A binder for this site on the phosphocarrier protein HPr, from a Deltaproteobacteria bacterium, faces a mixed chemical problem. It must cover nonpolar side chains on the target's helices while accommodating nearby charged and polar groups, which are costly to strip of water unless they find new partners.

Target sequence: MIVEETFEIVNEKGMHARAAGKVVALAKQFESEIYLIKDGNAVDAKSILEMMTLAAAKGSKVTVRAEGRDAQTAVAAIGAVIEDKFGEEA

Starting nanobody: EVQLVESGGGLVQTGDSLRLSCAASGSTFHGNTMAWFRQAPGKQRELVARVTSGGIAYYADFAKVRFTISRDTAKQTVYLQMSSLRPEDTAVYYCAVVADARLYWGQGTQVTVSS

Predicted complex (target, then binder):
């Protein structure tokens, strides 16, 4: 099963190191392969090194793609973290 | 730690309405997106709907017309209003939330729709 959905980065700081770390920690809980895609560049959501290269600022569109048995859950969960500003106030 | 408790499931007939509730307790959260999923026998768990802390809802295609998700932030509760129920809606319905980079699930509530 392949699932993808596009989300907008809405927090002031964007996808910086601490935000990326939260996504990686969550992504590792799923069986599915998970990628974040920006401007045609895909990074493994389970790799902190790859995630740090994404450079997604506020206003960026990022597609979360998951492939596997739990793909719908994975996309929804990672999307929720993005929508919830990675737990940041602004 | 977050605990989620679903309620409101049951046996109903085709065409009936049903309202599911999910109460959150334990480690509380107010800025988190909350979601409903469902899992029919032999099928994978699928998203039904989610609602952001700001009240913006997103729906799976099968749910867009017949189901409404809402939340009551003061009660830390999310609801799923289901109308025009069909036998294919028969499933265990789960509430979910991501908090502290962890996915939390409730125990589920059974919805059975007879023809």
């Amino acid at each position: 099963m392949i699932v993808e959905e596009t989300f907008e980065i809405v927090n002031e700081k964007g996808m910086h190191a601490r935000a990326a770390g939260k996504v990686v920690a969550l992504a590792k809980q799923f069986e599915s392969e998970i990628y974040l895609i920006k401007d045609g560049n895909a990074v493994d959501a389970k790799s902190i090194l790859e995630m740090m290269t994404l450079a997604a600022a506020k206003g960026s569109k990022v597609t979360v793609r998951a492939e596997g048995r739990d793909a719908q859950t994975a996309v929804a969960a990672i999307g929720a973290v993005i929508e919830d500003k990675f737990g940041e106030e602004a | 730690e977050v605990q989620l408790v679903e309620s409101g499931g049951g046996l109903v007939q085709t065409g009936d309405s049903l309202r599911l509730s999910c109460a959150a307790s334990g480690s509380t959260f107010h800025g988190n997106t909350m979601a409903w999923f469902r899992q029919a026998p032999g099928k994978q768990r699928e998203l039904v709907a989610r609602v952001t802390s700001g009240g913006i809802a997103y729906y799976a295609d099968f749910a867009k017309v017949r189901f409404t998700i809402s939340r009551d932030t003061a009660k830390q509760t999310v609801y799923l209003q289901m109308s025009s129920l069909r036998p294919e809606d028969t499933a265990v319905y789960y509430c979910a939330v991501v908090a502290d980079a962890r996915l939390y699930w409730g125990q589920g509530t059974q919805v059975t729709v007879s023809s």

Numbering runs sequentially along each chain, with no antibody scheme applied, and every substitution is in the nanobody. All structures and binding outcomes here come from computation, not experiment.

Q: Suppose someone swaps in p.Thr33Lys + p.Thr52Asn. Is that an upgrade for predicted binding?

A: No, a large downgrade. In CDR1, Thr33 rests against target Ala80 and hydrogen-bonds to target Asp84 through both side chain and backbone; in CDR2, Thr52 lies against target Glu83. The new design cannot be placed reliably. Lysine may be too long despite its complementary charge, but either substitution could be responsible.

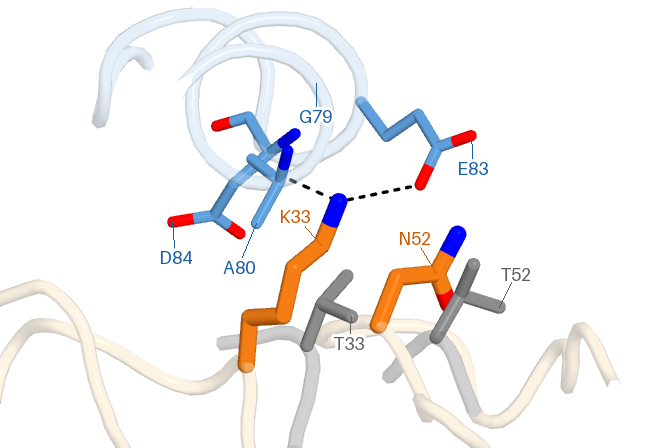
The p.Thr33Lys + p.Thr52Asn sites near target Ala80, Glu83 and Asp84, with old side chains gray, new ones orange and target residues blue. Dashes in these pictures mark polar contacts in a single prediction; the text counts only contacts that most of the models share.

Q: Is p.Tyr58Asn predicted to give the target a stronger partner than the working design?

A: No, an equivalent one, so it is not kept. Tyrosine and asparagine at this CDR2 position both only graze target Glu83, suggesting that the ring contributes little. Framework Leu47 gains contact with target Ala76, to no evident benefit.

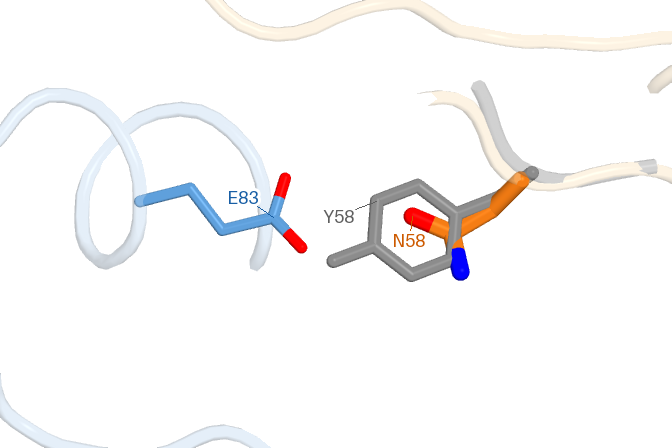
Substitution p.Tyr58Asn beside target Glu83.

Q: What is the predicted effect of p.Gly31Tyr + p.Ala101Tyr on binding?

A: Negative. Gly31 in CDR1 skims target Asp84, while Ala101 in CDR3 meets target Lys22 and makes a backbone hydrogen bond to target Gln29. With the tyrosines, no dependable binding arrangement emerges. A large ring may crowd either site.

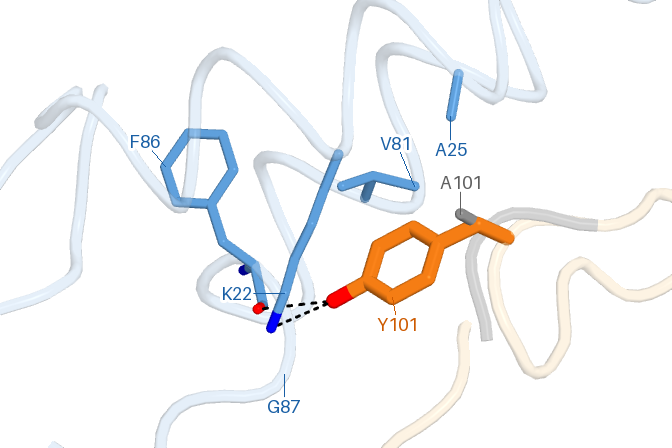
Substitution p.Ala101Tyr with target Lys22, Ala25 and Val81.

Q: Suppose p.Asn32Arg goes in. Would the model call that an upgrade?

A: Yes, an upgrade, and this becomes the working design. Asn32 in CDR1 brushes target Asp84; arginine brushes both Asp84 and target Gly87. Nanobody Arg50 also gains contact with target Phe7. Positive charge plausibly suits this acidic edge, although no new salt bridge appears.

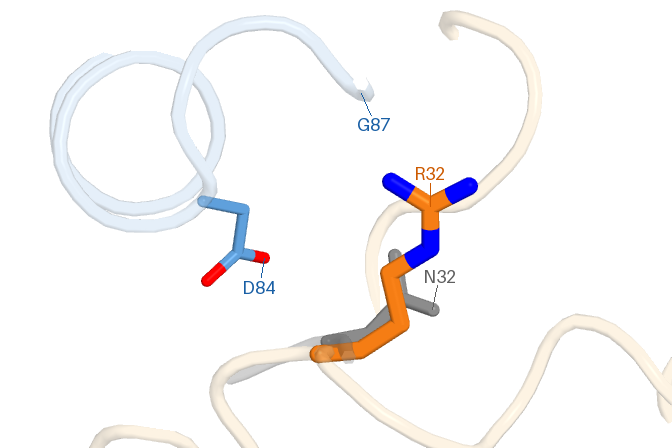
Substitution p.Asn32Arg near target Asp84 and Gly87.

Q: Does p.Met34Val + p.Tyr58Arg make a stronger predicted partner than the working design?

A: Yes, a stronger one, and both substitutions carry forward. Tyr58 only skirts target Glu5 and Glu83, whereas arginine forms a salt bridge with Glu83. Neither residue at CDR1 position 34 touches the target consistently. Nanobody Arg50 loses target Phe7, and nanobody Thr52 loses target Glu83. The charge pairing may help, but its share cannot be separated from valine's.

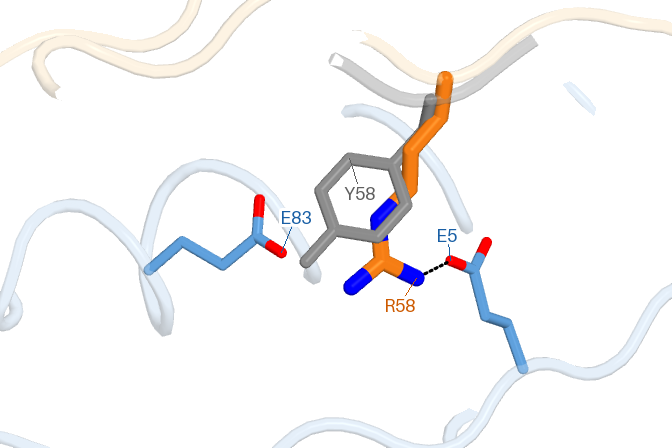
Substitution p.Tyr58Arg with target Glu5 and Glu83.

Q: How is p.Val98Leu expected to affect binding?

A: Negatively, and severely so. Val98 in CDR3 nestles among target Leu26, Ala77 and Val81; with leucine, the complex has no trustworthy placement. Both are hydrophobic, so shape is the likely problem: leucine branches farther from the backbone and needs more room.

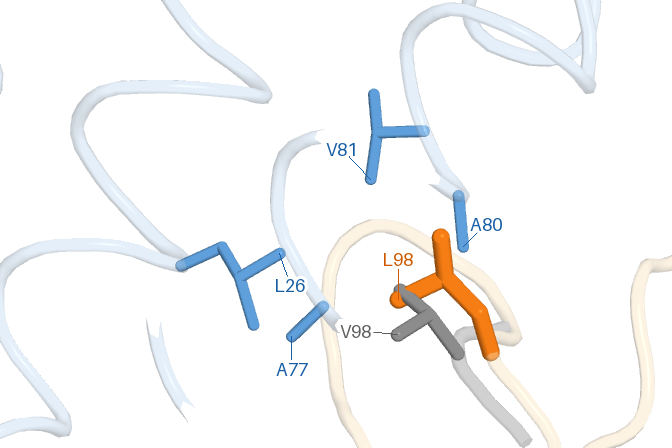
Substitution p.Val98Leu among target Leu26, Ala77, Ala80 and Val81.

Q: Would swapping in p.Arg102Lys be a predicted upgrade?

A: No, more of a wash, and arginine stays. Either side chain at this CDR3 position makes only glancing contact with target Leu26 and Gln29. The charge is conserved, and there seems to be little else to lose.

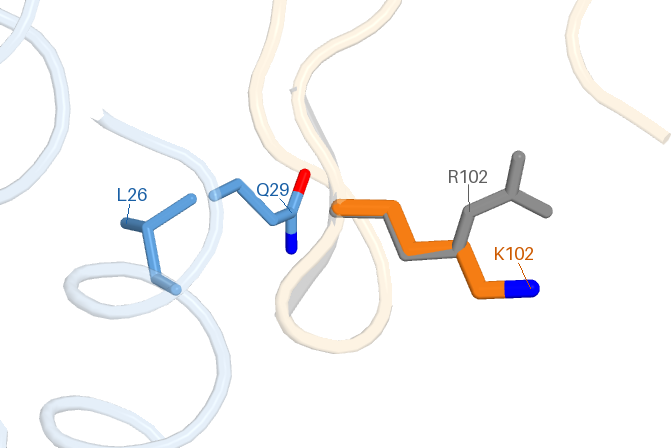
Substitution p.Arg102Lys near target Leu26 and Gln29.

Q: Should the target find a stronger partner in p.Arg32Gly + p.Arg58Phe, according to the model?

A: No, a far weaker one. Gly32, like the arginine it replaces, only brushes target Asp84. Phe58 leans on target Glu83 but cannot keep the salt bridge. Removing both positive charges beside an acidic patch may be the cost, and glycine may also loosen CDR1; the design cannot distinguish these explanations.

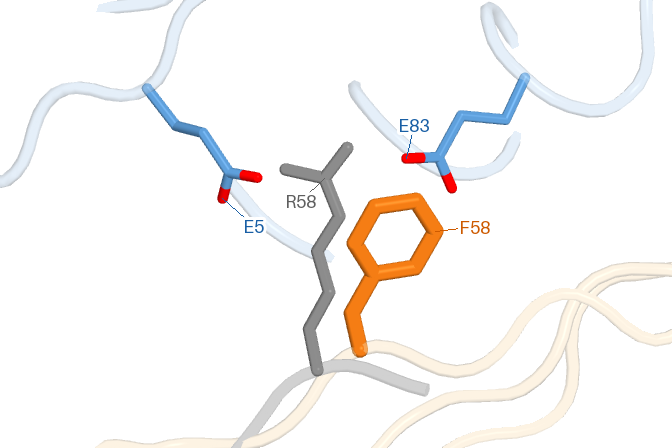
Substitution p.Arg58Phe with target Glu5 and Glu83.

Q: What is the computed effect of p.Thr33Trp on binding?

A: Strongly negative. Threonine's fit against target Ala80 and its hydrogen bonds to target Asp84 give way to a complex that cannot be modelled with confidence. Tryptophan lacks the hydroxyl and is probably too bulky this close to the helix.

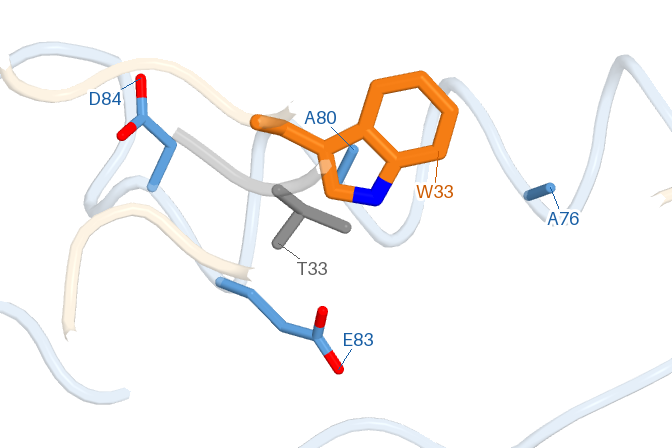
Substitution p.Thr33Trp with target Ala76, Ala80, Glu83 and Asp84.

Q: Suppose p.Arg58Lys is introduced. Is predicted binding upgraded?

A: No, it is about even, and arginine remains. Lysine preserves the salt bridge with target Glu83, so either long, positively charged side chain appears to serve.

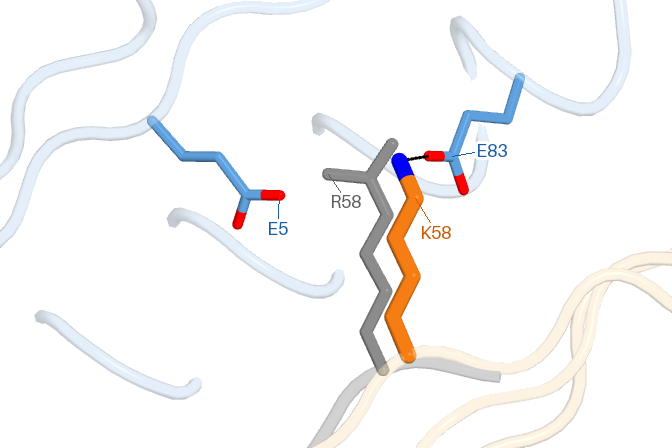
Substitution p.Arg58Lys beside target Glu5 and Glu83.

Q: Is p.Thr33Tyr + p.Val98Leu expected to give the target a stronger partner?

A: No, a much weaker one. The design enlarges both Thr33, which holds target Ala80 and Asp84, and Val98, which meets target Leu26, Ala77 and Val81. Its position on the target becomes uncertain. Leucine does comparable damage alone, so tyrosine's own effect is unresolved.

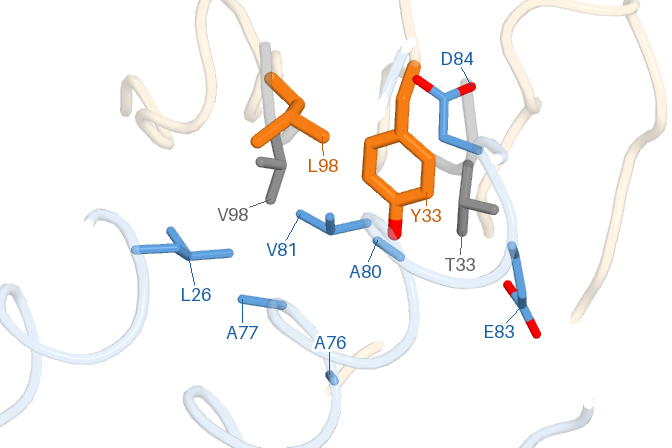
Substitutions p.Thr33Tyr + p.Val98Leu with target Leu26, Ala77, Ala80, Val81 and Asp84.

Q: What effect on binding is predicted for p.Ala99Val?

A: Positive, and valine joins the working design. Neither residue at this CDR3 position keeps a steady contact with the target, so contacts do not explain the gain. A beta-branched side chain might steady the loop beside nanobody Val98.

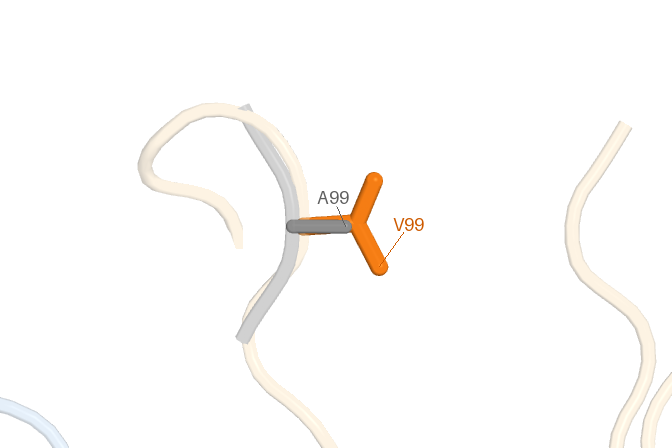
Substitution p.Ala99Val, with no target residue close enough to be drawn.

Q: Say someone swaps in p.Leu103Trp. Is that a modelled upgrade?

A: No, a steep downgrade. Leu103 in CDR3 sits against target Phe30. Tryptophan keeps that contact, reaches target Ala76 and Ala77, and hydrogen-bonds to the backbone of target Thr73. However, nanobody Val98 loses target Val81, and nanobody Ala101 shifts from target Lys22 to Ala25 and Leu26. The large ring seems to win its contacts by displacing the loop.

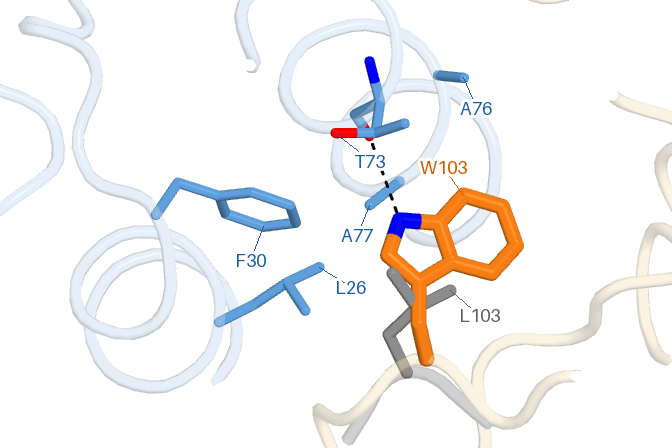
Substitution p.Leu103Trp among target Phe30, Thr73, Ala76 and Ala77.

Q: Does the target get a stronger predicted partner with p.Gly31Pro + p.Val98Met?

A: No, a far weaker one. Gly31 lightly touches target Asp84 and Val98 fits against target Leu26, Ala77 and Val81, but the substituted design finds no convincing position. Methionine may overfill the space, as leucine seems to, or proline may distort CDR1.

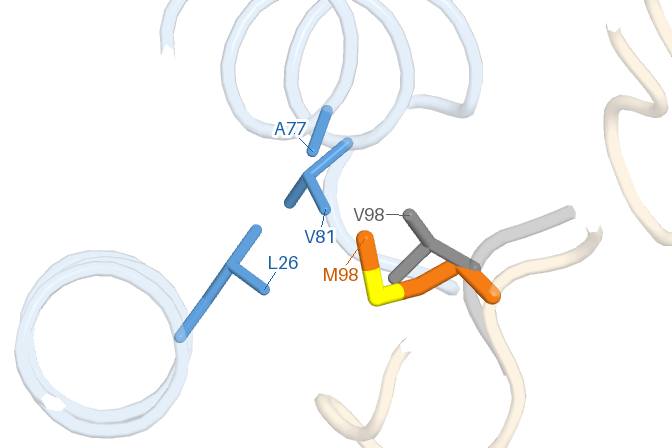
Substitution p.Val98Met with target Leu26, Ala77 and Val81.

Q: What does p.Arg58Val + p.Ala101Val do to predicted binding?

A: Improves it, and both are kept. Val101 retains alanine's contact with target Lys22 and backbone hydrogen bond to target Gln29, and adds target Ala25. Val58 only grazes target Glu5, giving up the salt bridges that Arg58 makes in the working design with Glu5 and Glu83.

Meanwhile, nanobody Arg50 gains a salt bridge with target Glu83, nanobody Arg32 settles against target Asp84, and nanobody Leu47 leaves target Ala76. Arg50 may compensate for the lost charge while Val101 improves the fit, but neither substitution is tested alone.

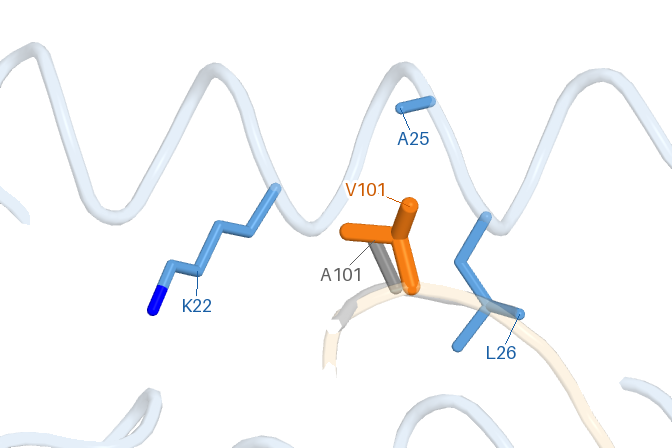
Substitution p.Ala101Val near target Lys22, Ala25 and Leu26.

Q: Suppose p.Leu103Phe goes in. Would that be an upgrade in predicted binding?

A: No, a downgrade, so leucine stays. Phenylalanine keeps leucine's contact with target Phe30 and adds target Thr73 and Ala77. As with tryptophan, touching more of the target does not help, perhaps because a rigid ring fits this space poorly.

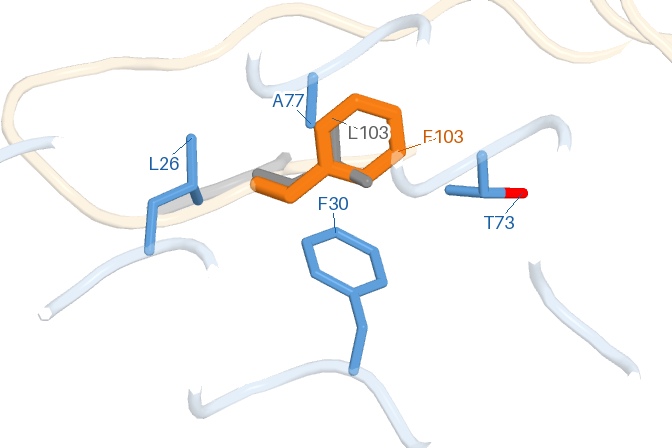
Substitution p.Leu103Phe among target Leu26, Phe30, Thr73 and Ala77.

The best design overall carries p.Asn32Arg + p.Met34Val + p.Tyr58Val + p.Ala99Val + p.Ala101Val. It is predicted to bind far better than the starting nanobody, and its interface is modelled with confidence.

Final sequence: EVQLVESGGGLVQTGDSLRLSCAASGSTFHGRTVAWFRQAPGKQRELVARVTSGGIAVYADFAKVRFTISRDTAKQTVYLQMSSLRPEDTAVYYCAVVVDVRLYWGQGTQVTVSS

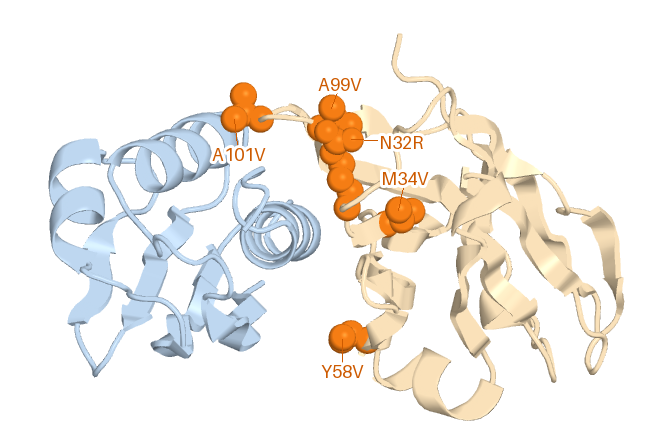
The whole final complex, with the target pale blue, the nanobody pale orange and side chains that differ from the start as orange spheres.

The predictions favor modest aliphatic side chains against this target's helices: nanobody Val98 on target Ala77 and Val81, Leu103 on target Phe30, and Val101 on target Lys22 and Ala25, with its backbone bonded to target Gln29. Framework residues, never varied here, complete the surface: Phe37 and Trp105 meet target Thr73, Gln44 meets target Arg69, and the Leu47 backbone bonds to target Gln72.

At the acidic edge, they favor a small hydrogen-bonding residue and nearby positive charge. Nanobody Thr33 covers target Ala80 and bonds to Glu83 and Asp84, Arg32 lies against target Asp84, and Arg50 pairs with target Glu5 and Glu83, the latter also touched by nanobody Thr52. Nanobody position 58 need not be charged, at least alongside Arg50 and Val101, and valine at position 99 helps without steady contact.

The predictions argue against extra bulk at nanobody positions 33 and 98, aromatic rings at 103, and removing the charges at 32 and 58 together. A close fit appears to matter more than additional contacts.